User: The target is a type II toxin-antitoxin system RelE/ParE family toxin from unclassified Euryarchaeota.

Target sequence: MGLRARDIVLSTAAAESLVRLEGSPDPASRSIARRVRSFRSILLADCLHGEVVKKDRIPKALKDRYGLENLFVEDLPSFWRLLYAIVRDRGERYIAVVEIADHKAYDRWFRGRGH

Starting nanobody, numbered sequentially: EVQLLESGGGLVQPGGSLRLSCAASGFTFGDYTMSWVRQAPGKGPEWVSGIFANDGSTYYADSVKGRFTISRDNSKNTLYLQMNSLRAEDTAVYYCAKGPKNYISYDLGGYRGQGTLVTVSS

A model of the two together, with the target as the first chain:
């Protein structure tokens, strides 16, 4: 039994990425989009399924852009990552996909964190 | 109960225009992000456009940028989609969808209406 959510919703950036992946002539890109969609049922049943990013390690750029208080990561094919947060809006819990990132974008978000 | 009712679909020739409407009830319309999602026969849902509640900013899929315009009239609880320069590939059932304040509902898994059919054919 996991922590349930009302719906999965997307940032504008994530929505644009998913549309681009789904419409690509490249089979690898479509495979990534299929994996993103396959997480829908998993994450709605258990919001905590992804790997947690500890609060002090959440990239500042993502905090600033999305106002995040938490962040989770799921692995996608071809070294892509699904970045999502659990958010509340008017009493309802949502899975908010903030970025669907290729390897470069993921490294760019997480580069510069202190070690 | 959240209710969304799409209208304005129909048959149109390529290059034509249509304006879709979505009447909303059962929630405080102005507090929620709204989106348009379409589904062509035999295909999965495709996000088209979104309009955010907080600042009214609008966003579009690349396939419709410059041709489609999303808008809302919060005093009438109505979402609109103005579709210009229509193409055969725009043929689909169009749904309006309700999302939270800062995020859009991308597919048909959340709150949505029954849809309105747009057919673009020569």

Advisor: All structures and binding outcomes here are computed predictions, with no experimental measurement behind them.

User: The binder's Y106 lies against target L10 and L18 and hydrogen-bonds to E22. What does Y106W do?

Advisor: This mutant ranks about level with the parent sequence, which is kept. Tryptophan gives up the E22 bond but adds contacts with target I8, V36 and R37 and a backbone hydrogen bond to I8, while binder Y111 leaves target R6. The gains and losses may cancel.

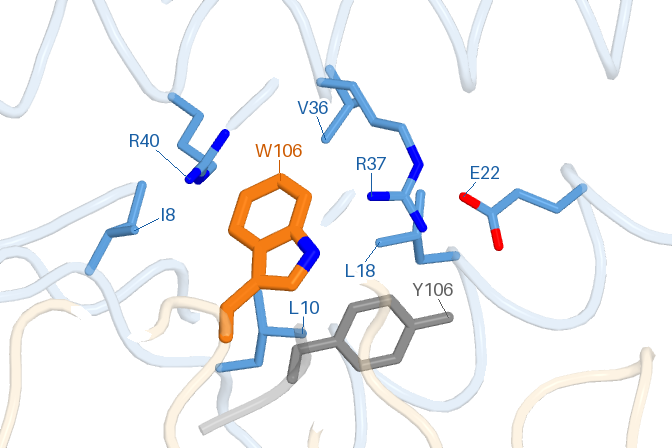
Y106W, with the old side chain gray, the new one orange, and target residues including I8, L10, L18 and E22 blue. Dashes in these pictures mark polar contacts in a single prediction; the discussion ignores those that don't recur across predictions.

User: Binder Y103 nestles against target V9, L10, S11, A96 and V98. How does Y103M fare?

Advisor: It ranks worse. The mutant has no reliably predicted pose, but a flexible methionine probably fills this largely nonpolar patch less well than a broad ring.

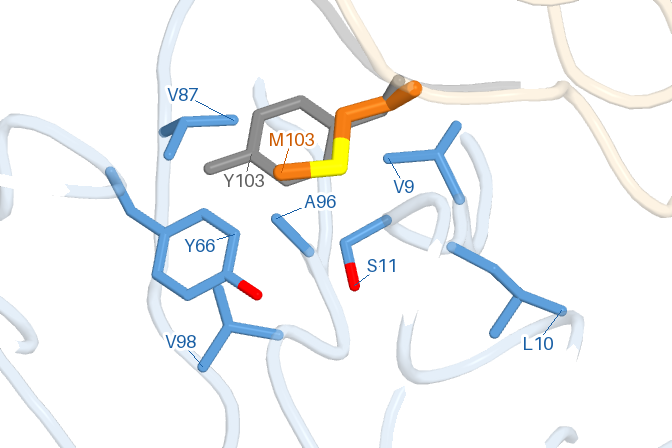
Y103M among target V9, L10, S11, A96 and V98.

User: What about Y59Q, where the binder's tyrosine rests on target T12?

Advisor: Predicted binding is essentially unchanged, so Y59 stays. Glutamine instead touches and hydrogen-bonds to target E16, and binder Y106 picks up target R37, apparently an even trade.

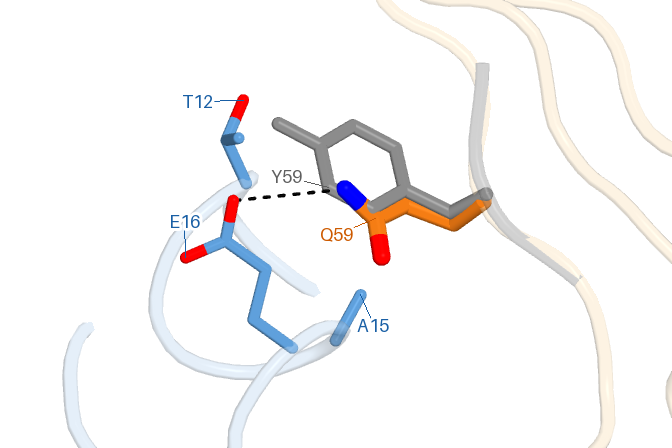
Y59Q near target T12, A15 and E16, with the old binder laid onto the new pose.

User: Binder S105 only grazes target D7 and V9. What happens with S105R?

Advisor: The substitution is predicted to impair binding, and the binder's placement becomes uncertain. Arginine could in principle pair with D7, but there may be too little room for it.

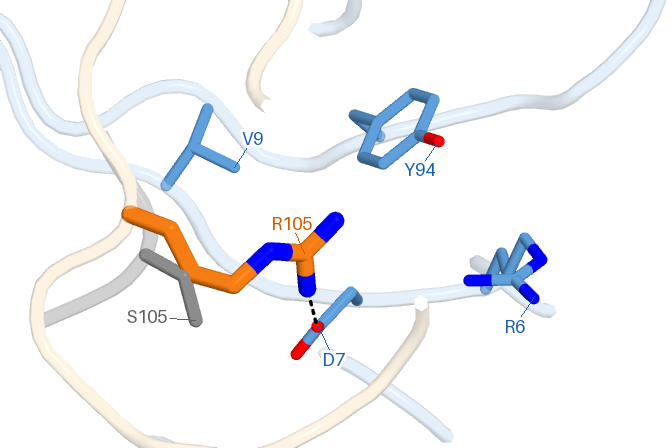
S105R beside target R6, D7, V9 and Y94.

User: And G110K, at a glycine in faint contact with target D7?

Advisor: That mutant ranks far worse. With no dependable pose to inspect, I can only infer that the binder's CDR3 loop needs glycine's small size or flexibility here more than a positive charge.

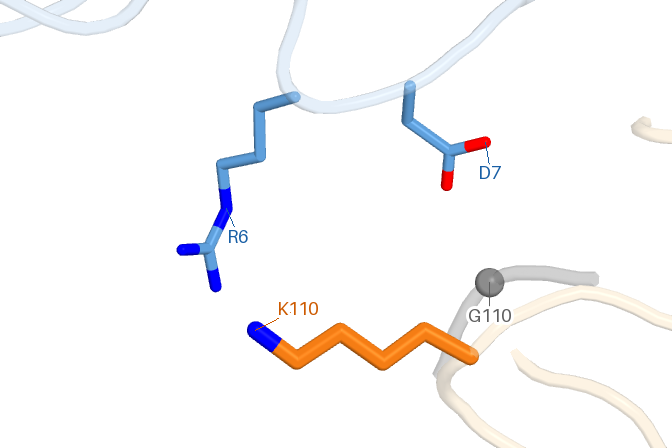
G110K with target R6 and D7.

User: Binder G109 also just brushes target D7. How does G109M compare?

Advisor: The modelled interface deteriorates sharply, leaving no trustworthy arrangement of the chains. Methionine may crowd the loop or restrict a backbone shape that glycine allows.

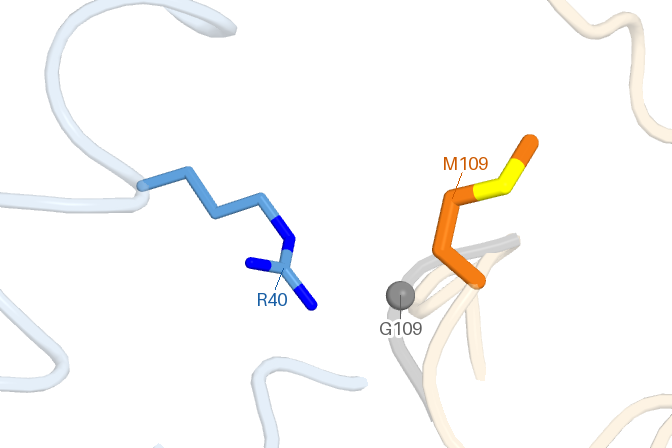
G109M near target R40, with the mutant laid onto the earlier design's pose.

User: What does Y103V do to the tyrosine's fit against target V9, L10, S11, A96 and V98?

Advisor: It is predicted to impair binding severely. No clear pose emerges, but short, branched valine plausibly covers even less of the patch than methionine.

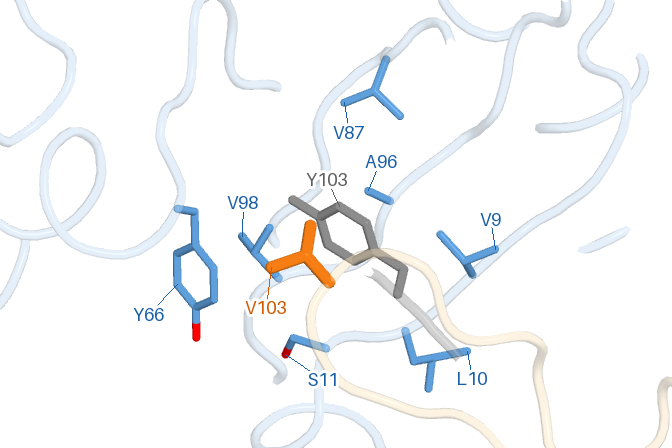
Y103V among target V9, L10, S11, A96 and V98.

User: Binder D107 forms a salt bridge with target R40 but sits near the negative target D7. What about D107Q?

Advisor: The ranking hardly moves, and the parent sequence stands. Glutamine makes no lasting target contact, so removing the repulsion may offset losing the salt bridge.

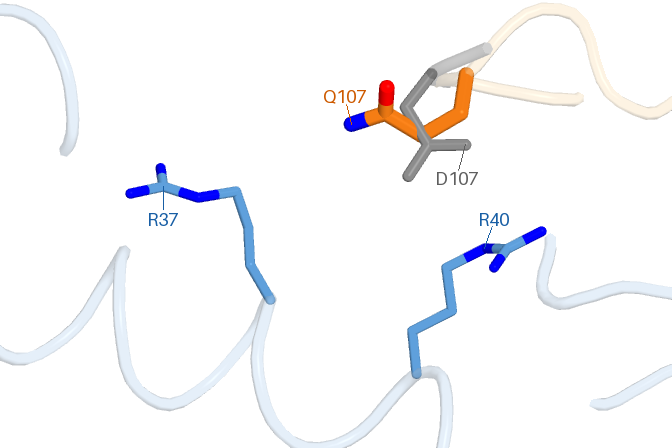
D107Q with target R37 and R40.

User: How about Y106S, replacing the tyrosine that meets target L10, L18 and E22?

Advisor: The modelled interface deteriorates, and the binder cannot be placed with confidence. Since tryptophan is tolerated in this parent sequence, serine probably lacks the bulk to cover the two leucines.

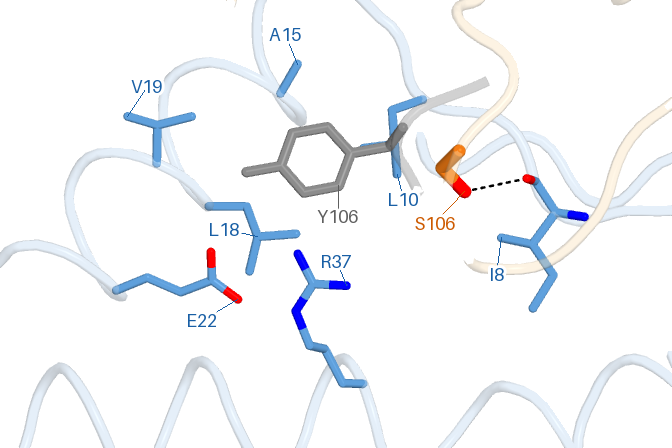
Y106S near target I8, L10, L18 and E22.

User: Binder L108 has no consistent contact with the target. What does L108G do?

Advisor: It ranks far better and becomes the parent sequence. G108 hydrogen-bonds through its backbone to target D7, binder Y106 pairs backbones with target I8, and binder F52 and Y59 reach target A15. Binder Y106 loses target E22, and binder Y111 loses target R6. Removing the side chain likely lets the loop settle along the target's strand.

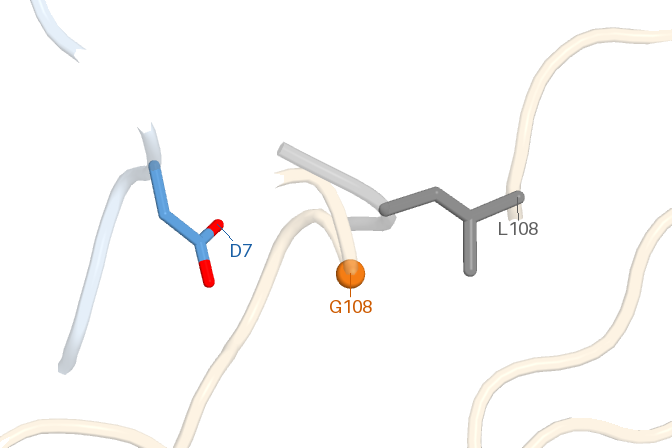
L108G beside target D7, with the old binder laid onto the new pose.

User: In this parent sequence, Y103 touches target V9, L10, S11 and A96. What comes of Y103S?

Advisor: The modelled interface deteriorates greatly, with no convincing pose. Like the methionine and valine mutants, this suggests that the patch needs a large ring, which a hydroxyl alone cannot replace.

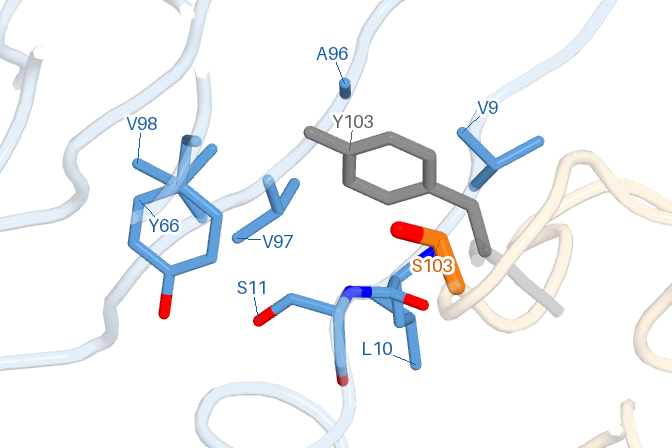
Y103S near target V9, L10, S11 and A96, with the mutant laid onto the earlier design's pose.

User: Binder S105 now hydrogen-bonds to target D7. And S105G?

Advisor: It ranks far worse, and its contacts cannot be read reliably. Glycine removes the hydroxyl and may loosen the backbone. Taken with arginine, this points to a need for a small polar side chain.

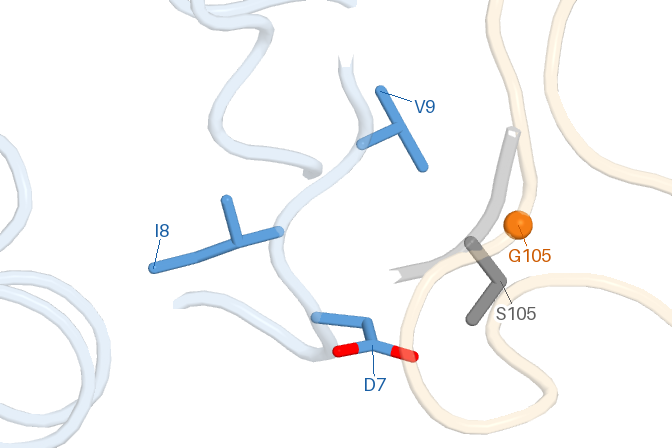
S105G alongside target D7, I8 and V9.

User: Binder D107 now makes backbone hydrogen bonds to target D7 and I8, while still bridging to R40 and facing D7's like charge. How does D107N fare?

Advisor: The substitution is predicted to improve binding and joins L108G in the parent sequence. Asparagine lies against target I8, R40 and L44 and hydrogen-bonds to R40. It probably relieves the repulsion while fitting where the longer glutamine does not, although that mutant has a different parent sequence.

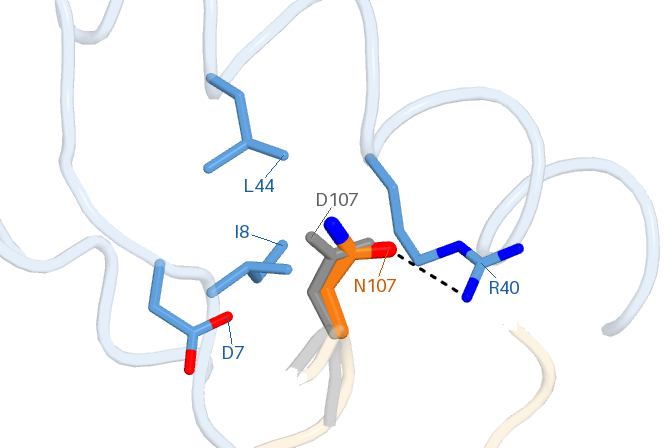
D107N among target D7, I8, R40 and L44.

User: What does Y106W do in this background, where the tyrosine pairs backbones with target I8 and touches I8, L10, L18 and R40?

Advisor: Here it ranks worse. Tryptophan keeps those contacts and adds target V36, R37 and a backbone hydrogen bond to R40, but binder N107 loses target I8. The larger ring may disturb its neighbor in the resettled loop, though the contacts alone do not clearly explain the result.

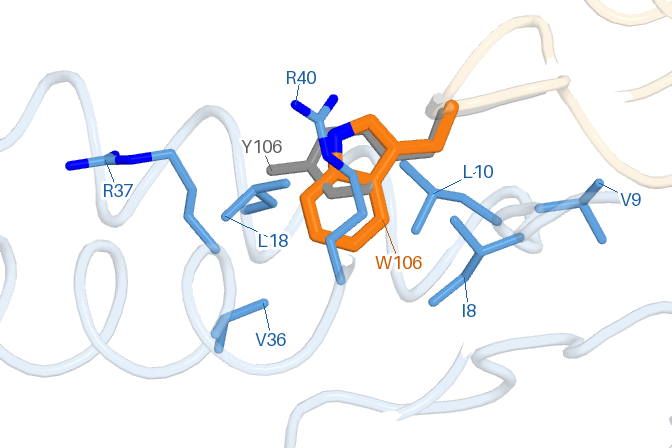
Y106W with target I8, L10, L18, V36, R37 and R40.

User: Binder G108 has its backbone hydrogen bond to target D7. What about G108H?

Advisor: It is predicted to impair binding greatly. Histidine keeps that bond, but binder G109 loses its backbone bond to target R6. As with leucine, a bulky side chain seems to hinder the loop's close approach.

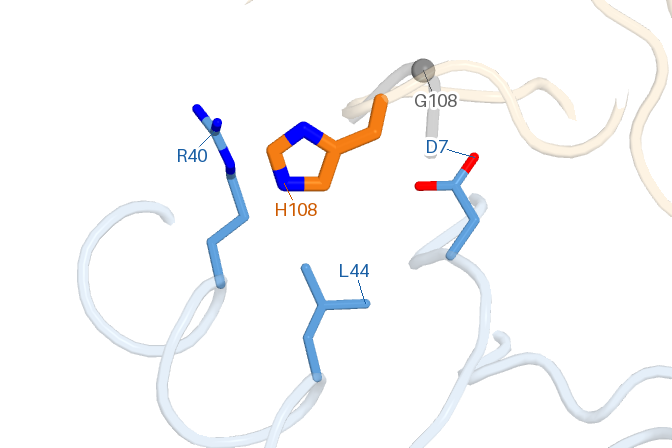
G108H near target D7, R40 and L44.

User: Binder G109 makes backbone hydrogen bonds to target R6 and D7. What happens with G109D?

Advisor: The mutant ranks worse. Aspartate touches target D7 and L44 and forms a salt bridge with R40, but loses the R6 bond and puts like charge beside D7. Binder P45 loses its bond to target R40, and binder F52 and Y59 leave target A15. These costs apparently outweigh new links from binder Y59, Y106 and Y111 to target E16, E22 and R6, respectively.

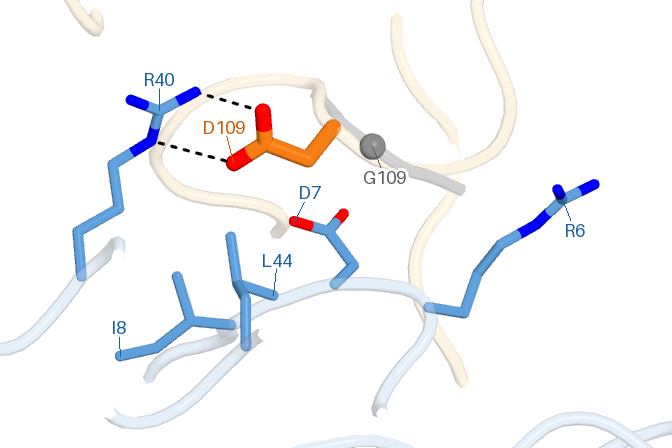
G109D among target R6, D7, R40 and L44.

User: Binder P100 sits against target V9, D89 and Y94. How does P100L compare?

Advisor: The modelled interface improves, and the substitution is kept. Leucine retains D89 and Y94 but loses V9, so the contacts do not explain the gain. Releasing proline's backbone constraint may help.

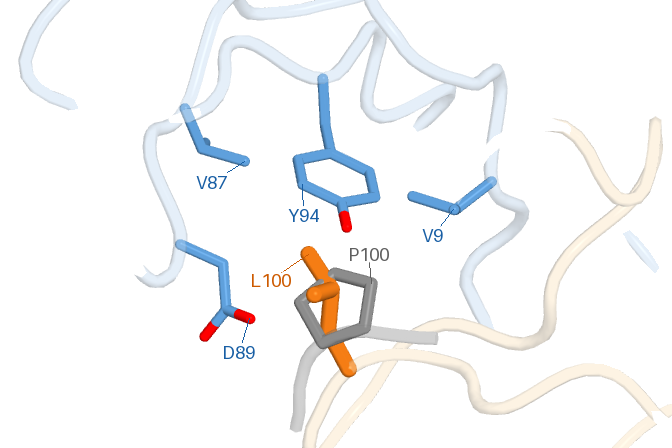
P100L with target V9, V87, D89 and Y94.

User: Which design ranks best overall, and what does this target want from a binder?

Advisor: The best carries P100L, D107N and L108G, and ranks far better than the start, with a confidently predicted interface.

Its sequence is: EVQLLESGGGLVQPGGSLRLSCAASGFTFGDYTMSWVRQAPGKGPEWVSGIFANDGSTYYADSVKGRFTISRDNSKNTLYLQMNSLRAEDTAVYYCAKGLKNYISYNGGGYRGQGTLVTVSS

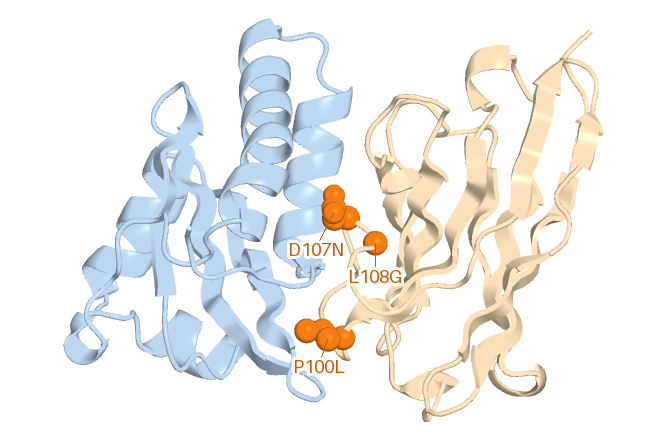
The final complex, with the target pale blue, the binder pale orange, and side chains that differ from the start as orange spheres.

The predictions favor a CDR3 that runs along the target's strand, with binder I104 and Y106 pairing backbones with target L10 and I8. They favor tyrosine at binder 103, over target V9, A96 and V98, and at 106, against target L10 and L18. Small polar residues suit binder 105 and 107: serine bonds to target D7 and neutral asparagine to target R40. Glycines at binder 108 to 110 offer backbone bonds to D7, and leucine is preferred to proline at 100, beside target D89 and Y94.

Around this core, binder W47, F52 and Y59 cover the target helix from T12 to V19, and binder K98 forms a salt bridge with target D89. Of these, only position 59 is varied, and it tolerates glutamine.

The predictions disfavor shrinking Y103 or Y106, enlarging Y106 once G108 and N107 are present, replacing S105 with arginine or glycine, and putting bulk or charge into the glycine run.